The target is a DUF1579 domain-containing protein from Bacteroidota.

Target sequence: MKILKTVVILTICYSYSWSQETKLSAFTPLIGKVWKAEGNWGDGSKFKQEIVFHFDLNNTIVIAESKGYTNKEQTEFGPRNHGIRRYNPEKQTIEFWEFDVFGGVTTGTVKSEDKNIIYTYAYGTSTVTDMWEYVDDNTYMFKVGDYQNGEWKQLYLETKFTAGNKKR

Starting minibinder: MSAEEAAELLEDPSATDEERAELKEITIRFVQLRMGKGDEEEFRKVRRRFDRVIRKLQRRRARRRGETPPPEDD

Structure prediction before any mutation:
Amino acid sequence: MKILKTVVILTICYSYSWSQETKLSAFTPLIGKVWKAEGNWGDGSKFKQEIVFHFDLNNTIVIAESKGYTNKEQTEFGPRNHGIRRYNPEKQTIEFWEFDVFGGVTTGTVKSEDKNIIYTYAYGTSTVTDMWEYVDDNTYMFKVGDYQNGEWKQLYLETKFTAGNKKR
Amino acid sequence: MSAEEAAELLEDPSATDEERAELKEITIRFVQLRMGKGDEEEFRKVRRRFDRVIRKLQRRRARRRGETPPPEDD
Repeated sequence: MKILKTVVILTICYSYSWSQETKLSAFTPLIGKVWKAEGNWGDGSKFKQEIVFHFDLNNTIVIAESKGYTNKEQTEFGPRNHGIRRYNPEKQTIEFWEFDVFGGVTTGTVKSEDKNIIYTYAYGTSTVTDMWEYVDDNTYMFKVGDYQNGEWKQLYLETKFTAGNKKR
Repeated sequence: MSAEEAAELLEDPSATDEERAELKEITIRFVQLRMGKGDEEEFRKVRRRFDRVIRKLQRRRARRRGETPPPEDD
């Protein structure tokens, strides 16, 4: 009787912990690394981002902290965006909030498919998709654009995020 | 303005191809501004441009439907 109660309690605790962590588990390969991407927009201006991800609040959220260009002349590079990802059990979806250096906020949803991480949000009059396409634990292709029914109707940005060890 | 409201405006027969193209360009500009291309002044200009086009479309749709159009801005 005592042994059976102990096993049941341990099973319930393990199942609960696994369930909560699994909801955000697609972010696990991103954690504890410095992700960097560089490139150019179509007009030749620079694109540069650095992002760090970590779990917080007992793994109930993922925090993303991004650096990028903060001025039009692209002469200042620093903190640019702060993001939160959280599983909403009532809607059964991951929600995100991305706060920017200009006081704006972008909100939407996240899903994972085959280790890809797919953000969907409304911007202006369109739905926009940001996709982290998994290549390996240190490399994702990063695509932004109009994605419908498994197809890119238009790409606004395509680049690569690569990771190094977290720096000092 | 909600994403459902925006979709209804774009699908309304009174929206022109030029207006649809302009709104797509504005969406791309918002993405670029979020991703670090531009500054706060550019963001406010793009926001104002967006609001003006949306207001025009809302008024035109209301007139087509026989409804009271929203107040005109600047």

Every structure and binding outcome here is a prediction from a modelled interface, not a measurement.

Problem: How do the binder changes Thr27Met and Phe30Leu affect target engagement?

Solution: Engagement is predicted to weaken. In the starting design's second helix, Thr27 hydrogen-bonds to the backbone of target Tyr123, while Phe30 rests against target Tyr123 and Gly124. Methionine lacks threonine's hydroxyl, but the mutant cannot be placed reliably, and neither change can be blamed alone. The starting design remains the current lead.

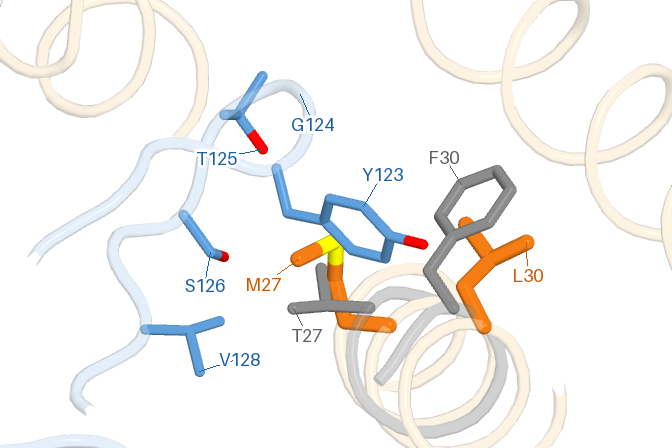
Thr27Met and Phe30Leu near target Tyr123 and Gly124, with old side chains gray, new ones orange and target residues blue. Throughout, dashed lines are the polar contacts of just the one model drawn; the discussion ignores those that don't recur across predictions.

Problem: Is Leu23Thr with Arg34Trp an upgrade?

Solution: No, a predicted downgrade, with no dependable binding mode. On the current lead's second helix, Leu23 touches target Thr125, and Arg34 hydrogen-bonds to target Tyr121 and forms a salt bridge with Asp130. A rigid, uncharged tryptophan probably suits that site poorly, though the smaller residue at 23 may contribute.

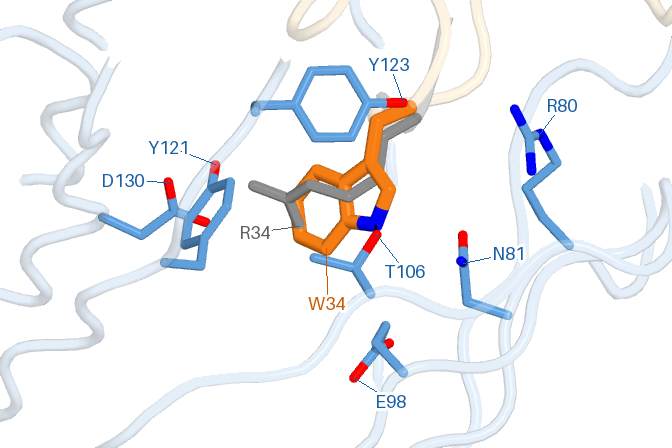
Arg34Trp among target Tyr121, Tyr123 and Asp130.

Problem: Would Leu10Ala with Glu42Gln mature affinity?

Solution: Yes, predicted affinity improves. Ala10, in the first helix, keeps leucine's contact with target Thr125. Gln42, in the third, settles against target Lys72, which glutamate only grazed. Binder Lys24 also gains a salt bridge to target Asp146 and contact with Tyr156, so the benefit may be partly indirect. Both changes enter the current lead.

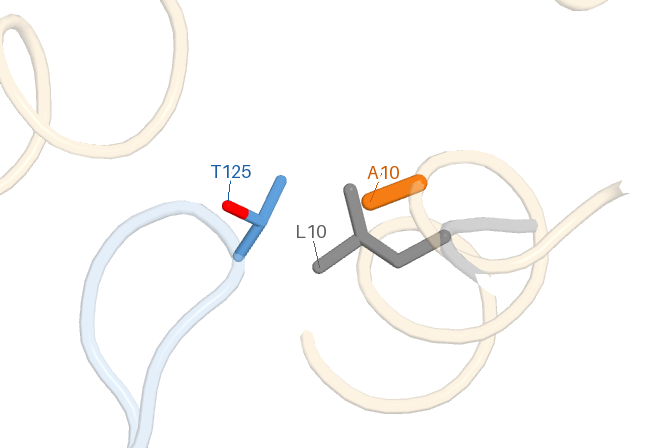
Leu10Ala beside target Thr125.

Problem: Suppose Lys24Ala and Gly36Phe are introduced. What happens to binding?

Solution: Modelled binding stays about level, and neither change is kept. From the loop after the second helix, Phe36 reaches a largely hydrophobic target patch including Trp41, Phe47 and Phe142. Ala24, however, gives up lysine's links to target Asp146, Gln154 and Tyr156. The gains and losses may cancel.

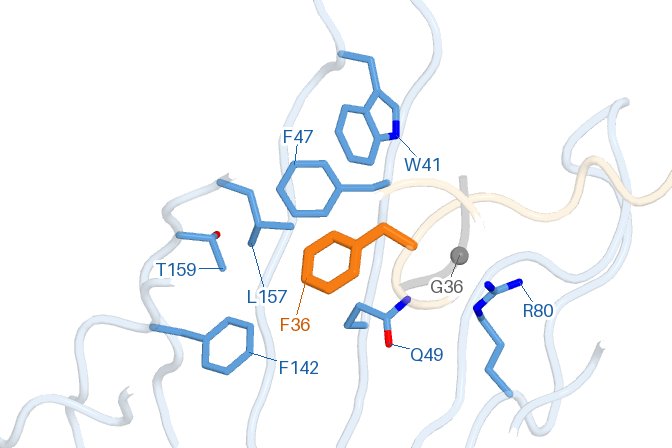
Gly36Phe among target Trp41, Phe47, Phe142 and Leu157.

Problem: What do Ala7Thr and Leu33Val mean for engagement?

Solution: Weaker engagement is expected. Position 7, in the first helix, stays marginal to the interface, and Val33, in the second, keeps the backbone hydrogen bond to target Arg80. Elsewhere, binder Lys24 loses target Asp146 and Tyr156. Both new side chains branch close to the backbone, which may unsettle their helices.

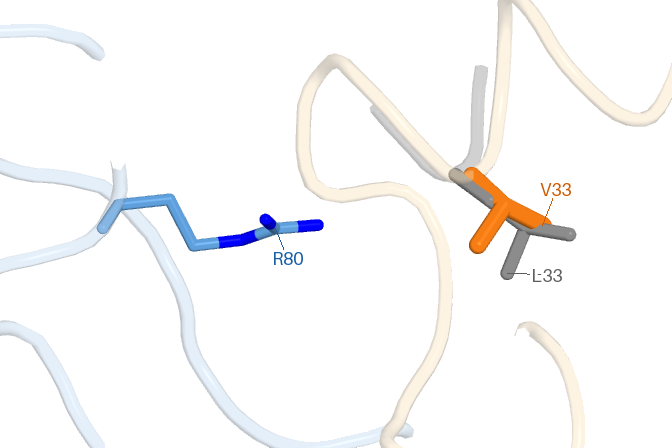
Leu33Val beside target Arg80.

Problem: Do Val31Met and Phe43Trp make an upgrade?

Solution: No, a large predicted downgrade, leaving the binder's placement uncertain. In the current lead, Val31 on the second helix fits against target Tyr123 and Val128, while Phe43 on the third skims target Phe102. Both replacements are larger, so crowding is plausible at either site.

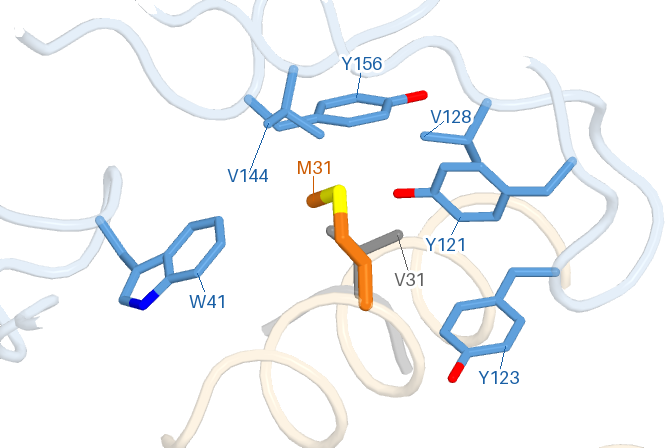
Val31Met among target Tyr123, Val128 and Tyr156.

Problem: Would Phe30Val and Gly38Glu count as affinity-maturing changes?

Solution: No, they erode computed affinity. Val30 still meets target Tyr123 but no longer reaches Gly124, and binder Gln42 loses target Lys72. Glu38 makes little contact, and replacing glycine may restrict the binder's loop.

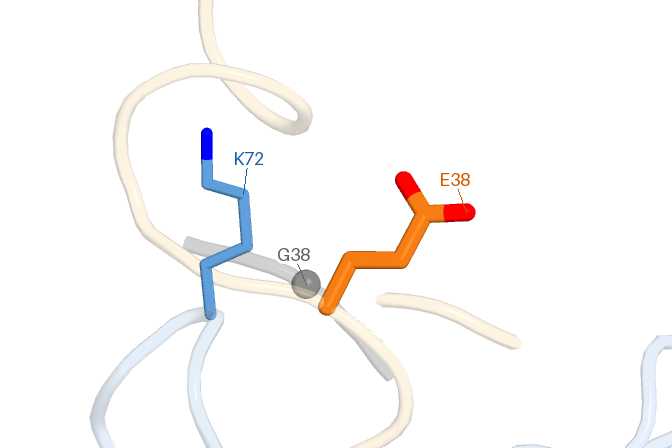
Gly38Glu near target Lys72.

Problem: If Ala7Leu and Gln32Met go in, what happens to binding?

Solution: Predicted binding falls sharply, and no convincing complex emerges. Binder Ala7 lies at the edge of target Thr125, and Gln32, on the second helix, leans on target Trp41. Leucine may be too bulky at 7, but these contacts do not settle the cause.

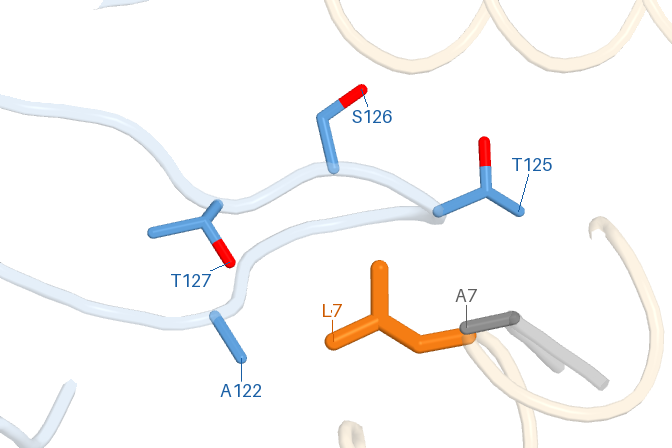
Ala7Leu near target Ala122 and Thr125.

Problem: What is the consequence of Leu33Lys for engagement?

Solution: Little change is predicted, so leucine stays. Lys33 retains the backbone bond to target Arg80 and adds a salt bridge with Asp100 and contact with Phe102. Meanwhile binder Lys24 loses its bridge to target Asp146, possibly offsetting the gain.

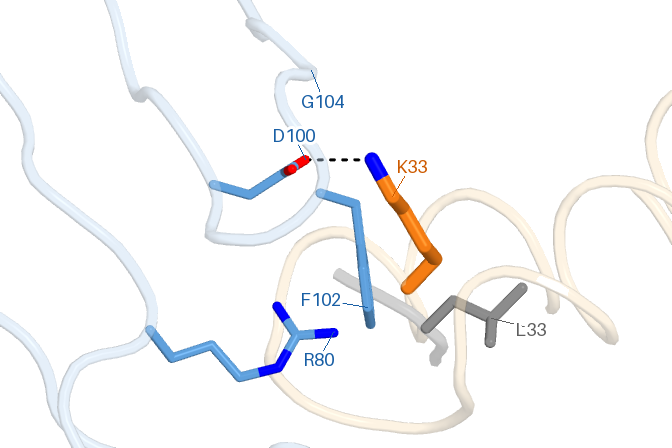
Leu33Lys with target Arg80, Asp100 and Phe102.

Problem: Is Arg34Glu with Lys37Arg an upgrade?

Solution: No, a severe predicted downgrade, without a trustworthy pose. In the loop, arginine preserves the charge that pairs Lys37 with target Asp43. Glutamate reverses the charge that pairs Arg34 with target Asp130, making it the likelier culprit, although it is not tested alone.

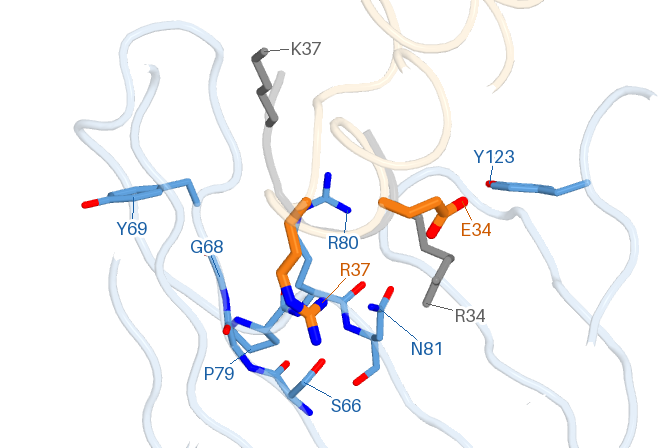
Arg34Glu and Lys37Arg laid onto the earlier design's pose, with target Tyr69, Arg80, Asn81 and Tyr123.

Problem: Do Lys24His and Lys37Met mature affinity?

Solution: No, modelled affinity stays roughly flat, and the current lead stands. His24 keeps the hydrogen bond to target Gln154, and Met37 lies against target Trp41 and Ser45. The salt bridges to target Asp146 and Asp43 both disappear, suggesting that neither is essential.

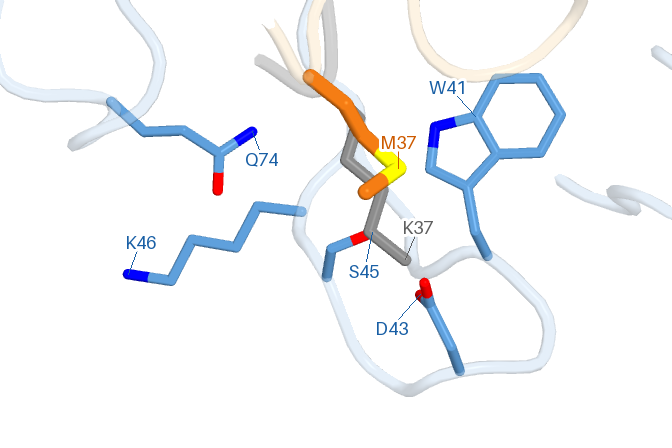
Lys37Met beside target Trp41, Asp43 and Ser45.

Problem: What happens to binding with Glu40Leu?

Solution: Predicted binding increases. Both side chains at this third-helix position touch target Phe102, but nonpolar leucine is probably a better partner for the aromatic ring than a carboxylate. Binder Leu33 now joins it against the same ring. Glu40Leu is carried forward.

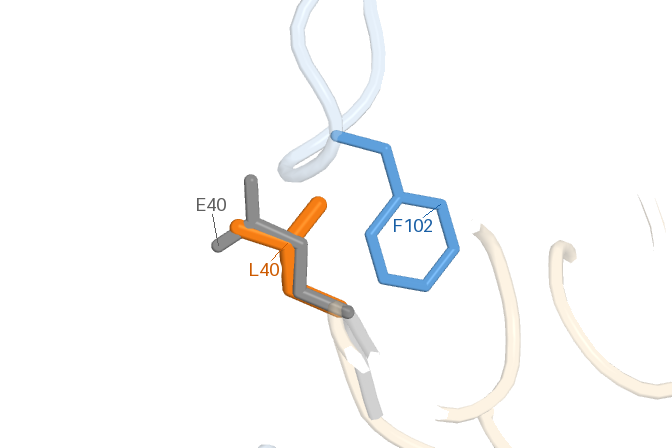
Glu40Leu beside target Phe102.

Problem: How does engagement respond to Phe30Leu with Gln32Lys?

Solution: Much stronger engagement is predicted, and both changes join the current lead. Leu30 keeps target Tyr123 while releasing Gly124. Lys32 spans target Trp41 and Tyr156, where glutamine met only Trp41, and its long, positively charged side chain may suit those rings. Binder Ala3 and Thr27 also gain contact with target Tyr123, although Arg34 loses its bridge to target Asp130. Neither change earns sole credit, and Phe30Leu fared worse when paired with Thr27Met in the starting design.

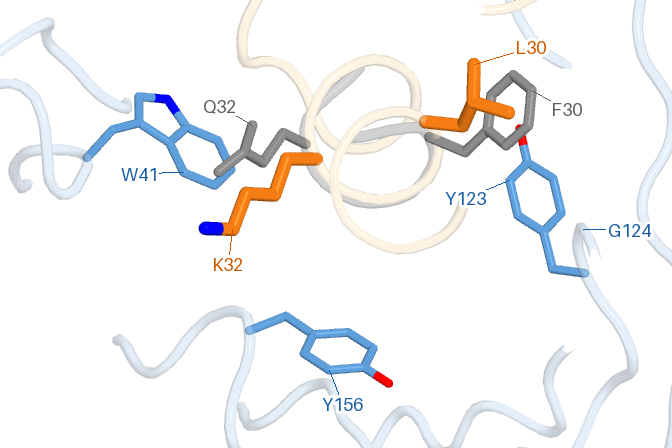
Phe30Leu and Gln32Lys with target Trp41, Tyr123, Gly124 and Tyr156.

Problem: Are Glu4Val and Leu30Asp an upgrade?

Solution: No, a steep predicted downgrade, with no reliable docking. Glu4, in the first helix, hardly reaches target Ala122, whereas Leu30 sits against target Tyr123. Putting a short, charged side chain into that hydrophobic contact is the more probable cause.

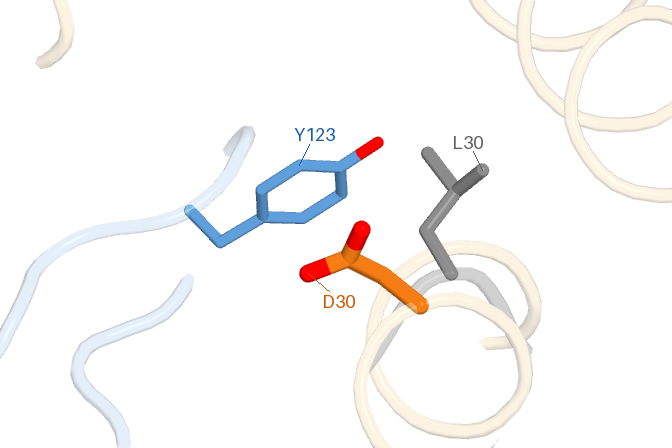
Leu30Asp beside target Tyr123.

Problem: Would Ala3Leu with Leu33Phe be affinity-maturing?

Solution: No, expected affinity declines. Leu3, in the first helix, meets target Ala122 and Tyr123 as alanine did. Phe33 keeps the backbone bond to target Arg80 and adds Phe102, and binder Arg34 regains target Asp130 while leaving Asp100. The contacts do not readily explain the decline.

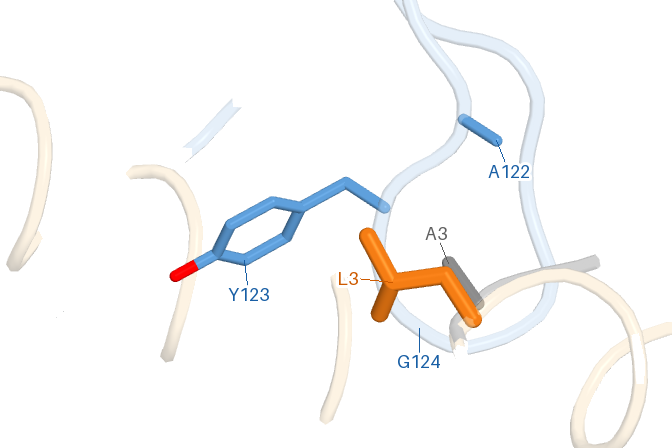
Ala3Leu near target Ala122, Tyr123 and Gly124.

Problem: Suppose the next mutant carries Leu23Asn and Leu30Ala. What happens to binding?

Solution: Computed binding decreases. Where Leu23 simply touched target Thr125, Asn23 hydrogen-bonds to Thr125, Ser126 and the Tyr123 backbone. Ala30 still meets target Tyr123, but the binder shifts, and its Ala3 leaves target Ala122 and Tyr123. The new polar bonds may not repay the loss of hydrophobic bulk.

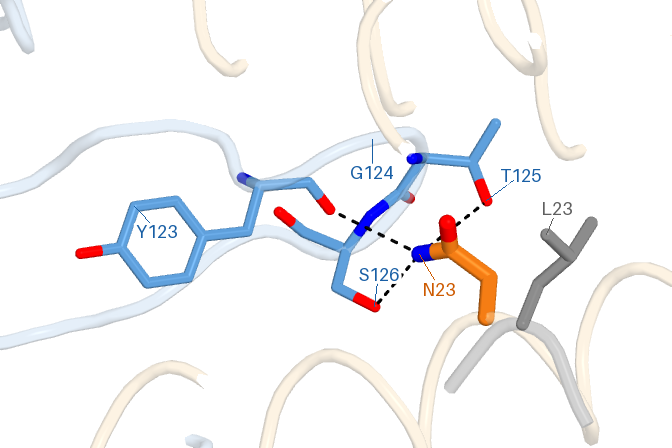
Leu23Asn alongside target Tyr123, Gly124, Thr125 and Ser126.

Problem: Is Phe43Tyr an upgrade?

Solution: No, more of a predicted sidegrade. Either ring rests on target Phe102, and the added hydroxyl finds no hydrogen-bond partner on the target. Phenylalanine stays.

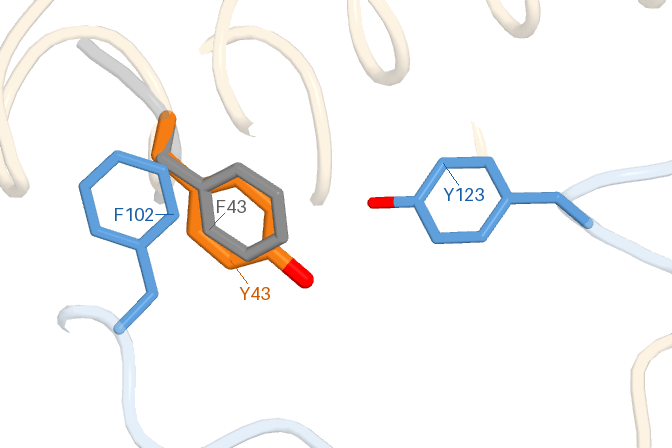
Phe43Tyr with target Phe102 and Tyr123.

The best design overall combines Leu10Ala, Phe30Leu, Gln32Lys, Glu40Leu and Glu42Gln. Its interface is confidently modelled, and it is predicted to bind far better than the start.

Final sequence: MSAEEAAELAEDPSATDEERAELKEITIRLVKLRMGKGDLEQFRKVRRRFDRVIRKLQRRRARRRGETPPPEDD

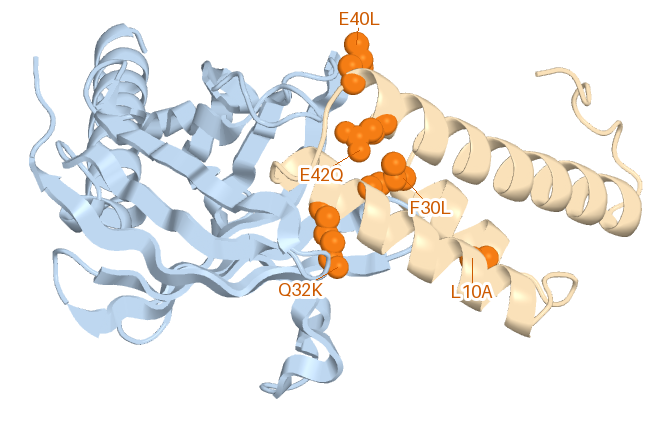
The final complex, with the target pale blue, the binder pale orange and side chains that differ from the start as orange spheres.

The predictions favor a binder whose second helix lies along the target's aromatic residues. Thr27, Leu30 and Val31 gather around target Tyr123, with Thr27 also hydrogen-bonding to target Thr125. Lys32 spans target Trp41 and Tyr156, and Arg34 lies against target Tyr121 and Tyr123. On the third helix, leucine is preferred to glutamate at 40, facing target Phe102, the one gain traced to a single change. Position 43 accepts phenylalanine or tyrosine, and the favored first helix presents small alanines at 3, 7 and 10.

On the evidence of paired changes, the predictions disfavor extra bulk at binder positions 3, 7 and 31, an acidic or undersized residue at 30, and tryptophan or glutamate at 34. The salt bridges from Lys24 and Lys37 appear replaceable, and added polar bonds do not by themselves assure stronger predicted binding.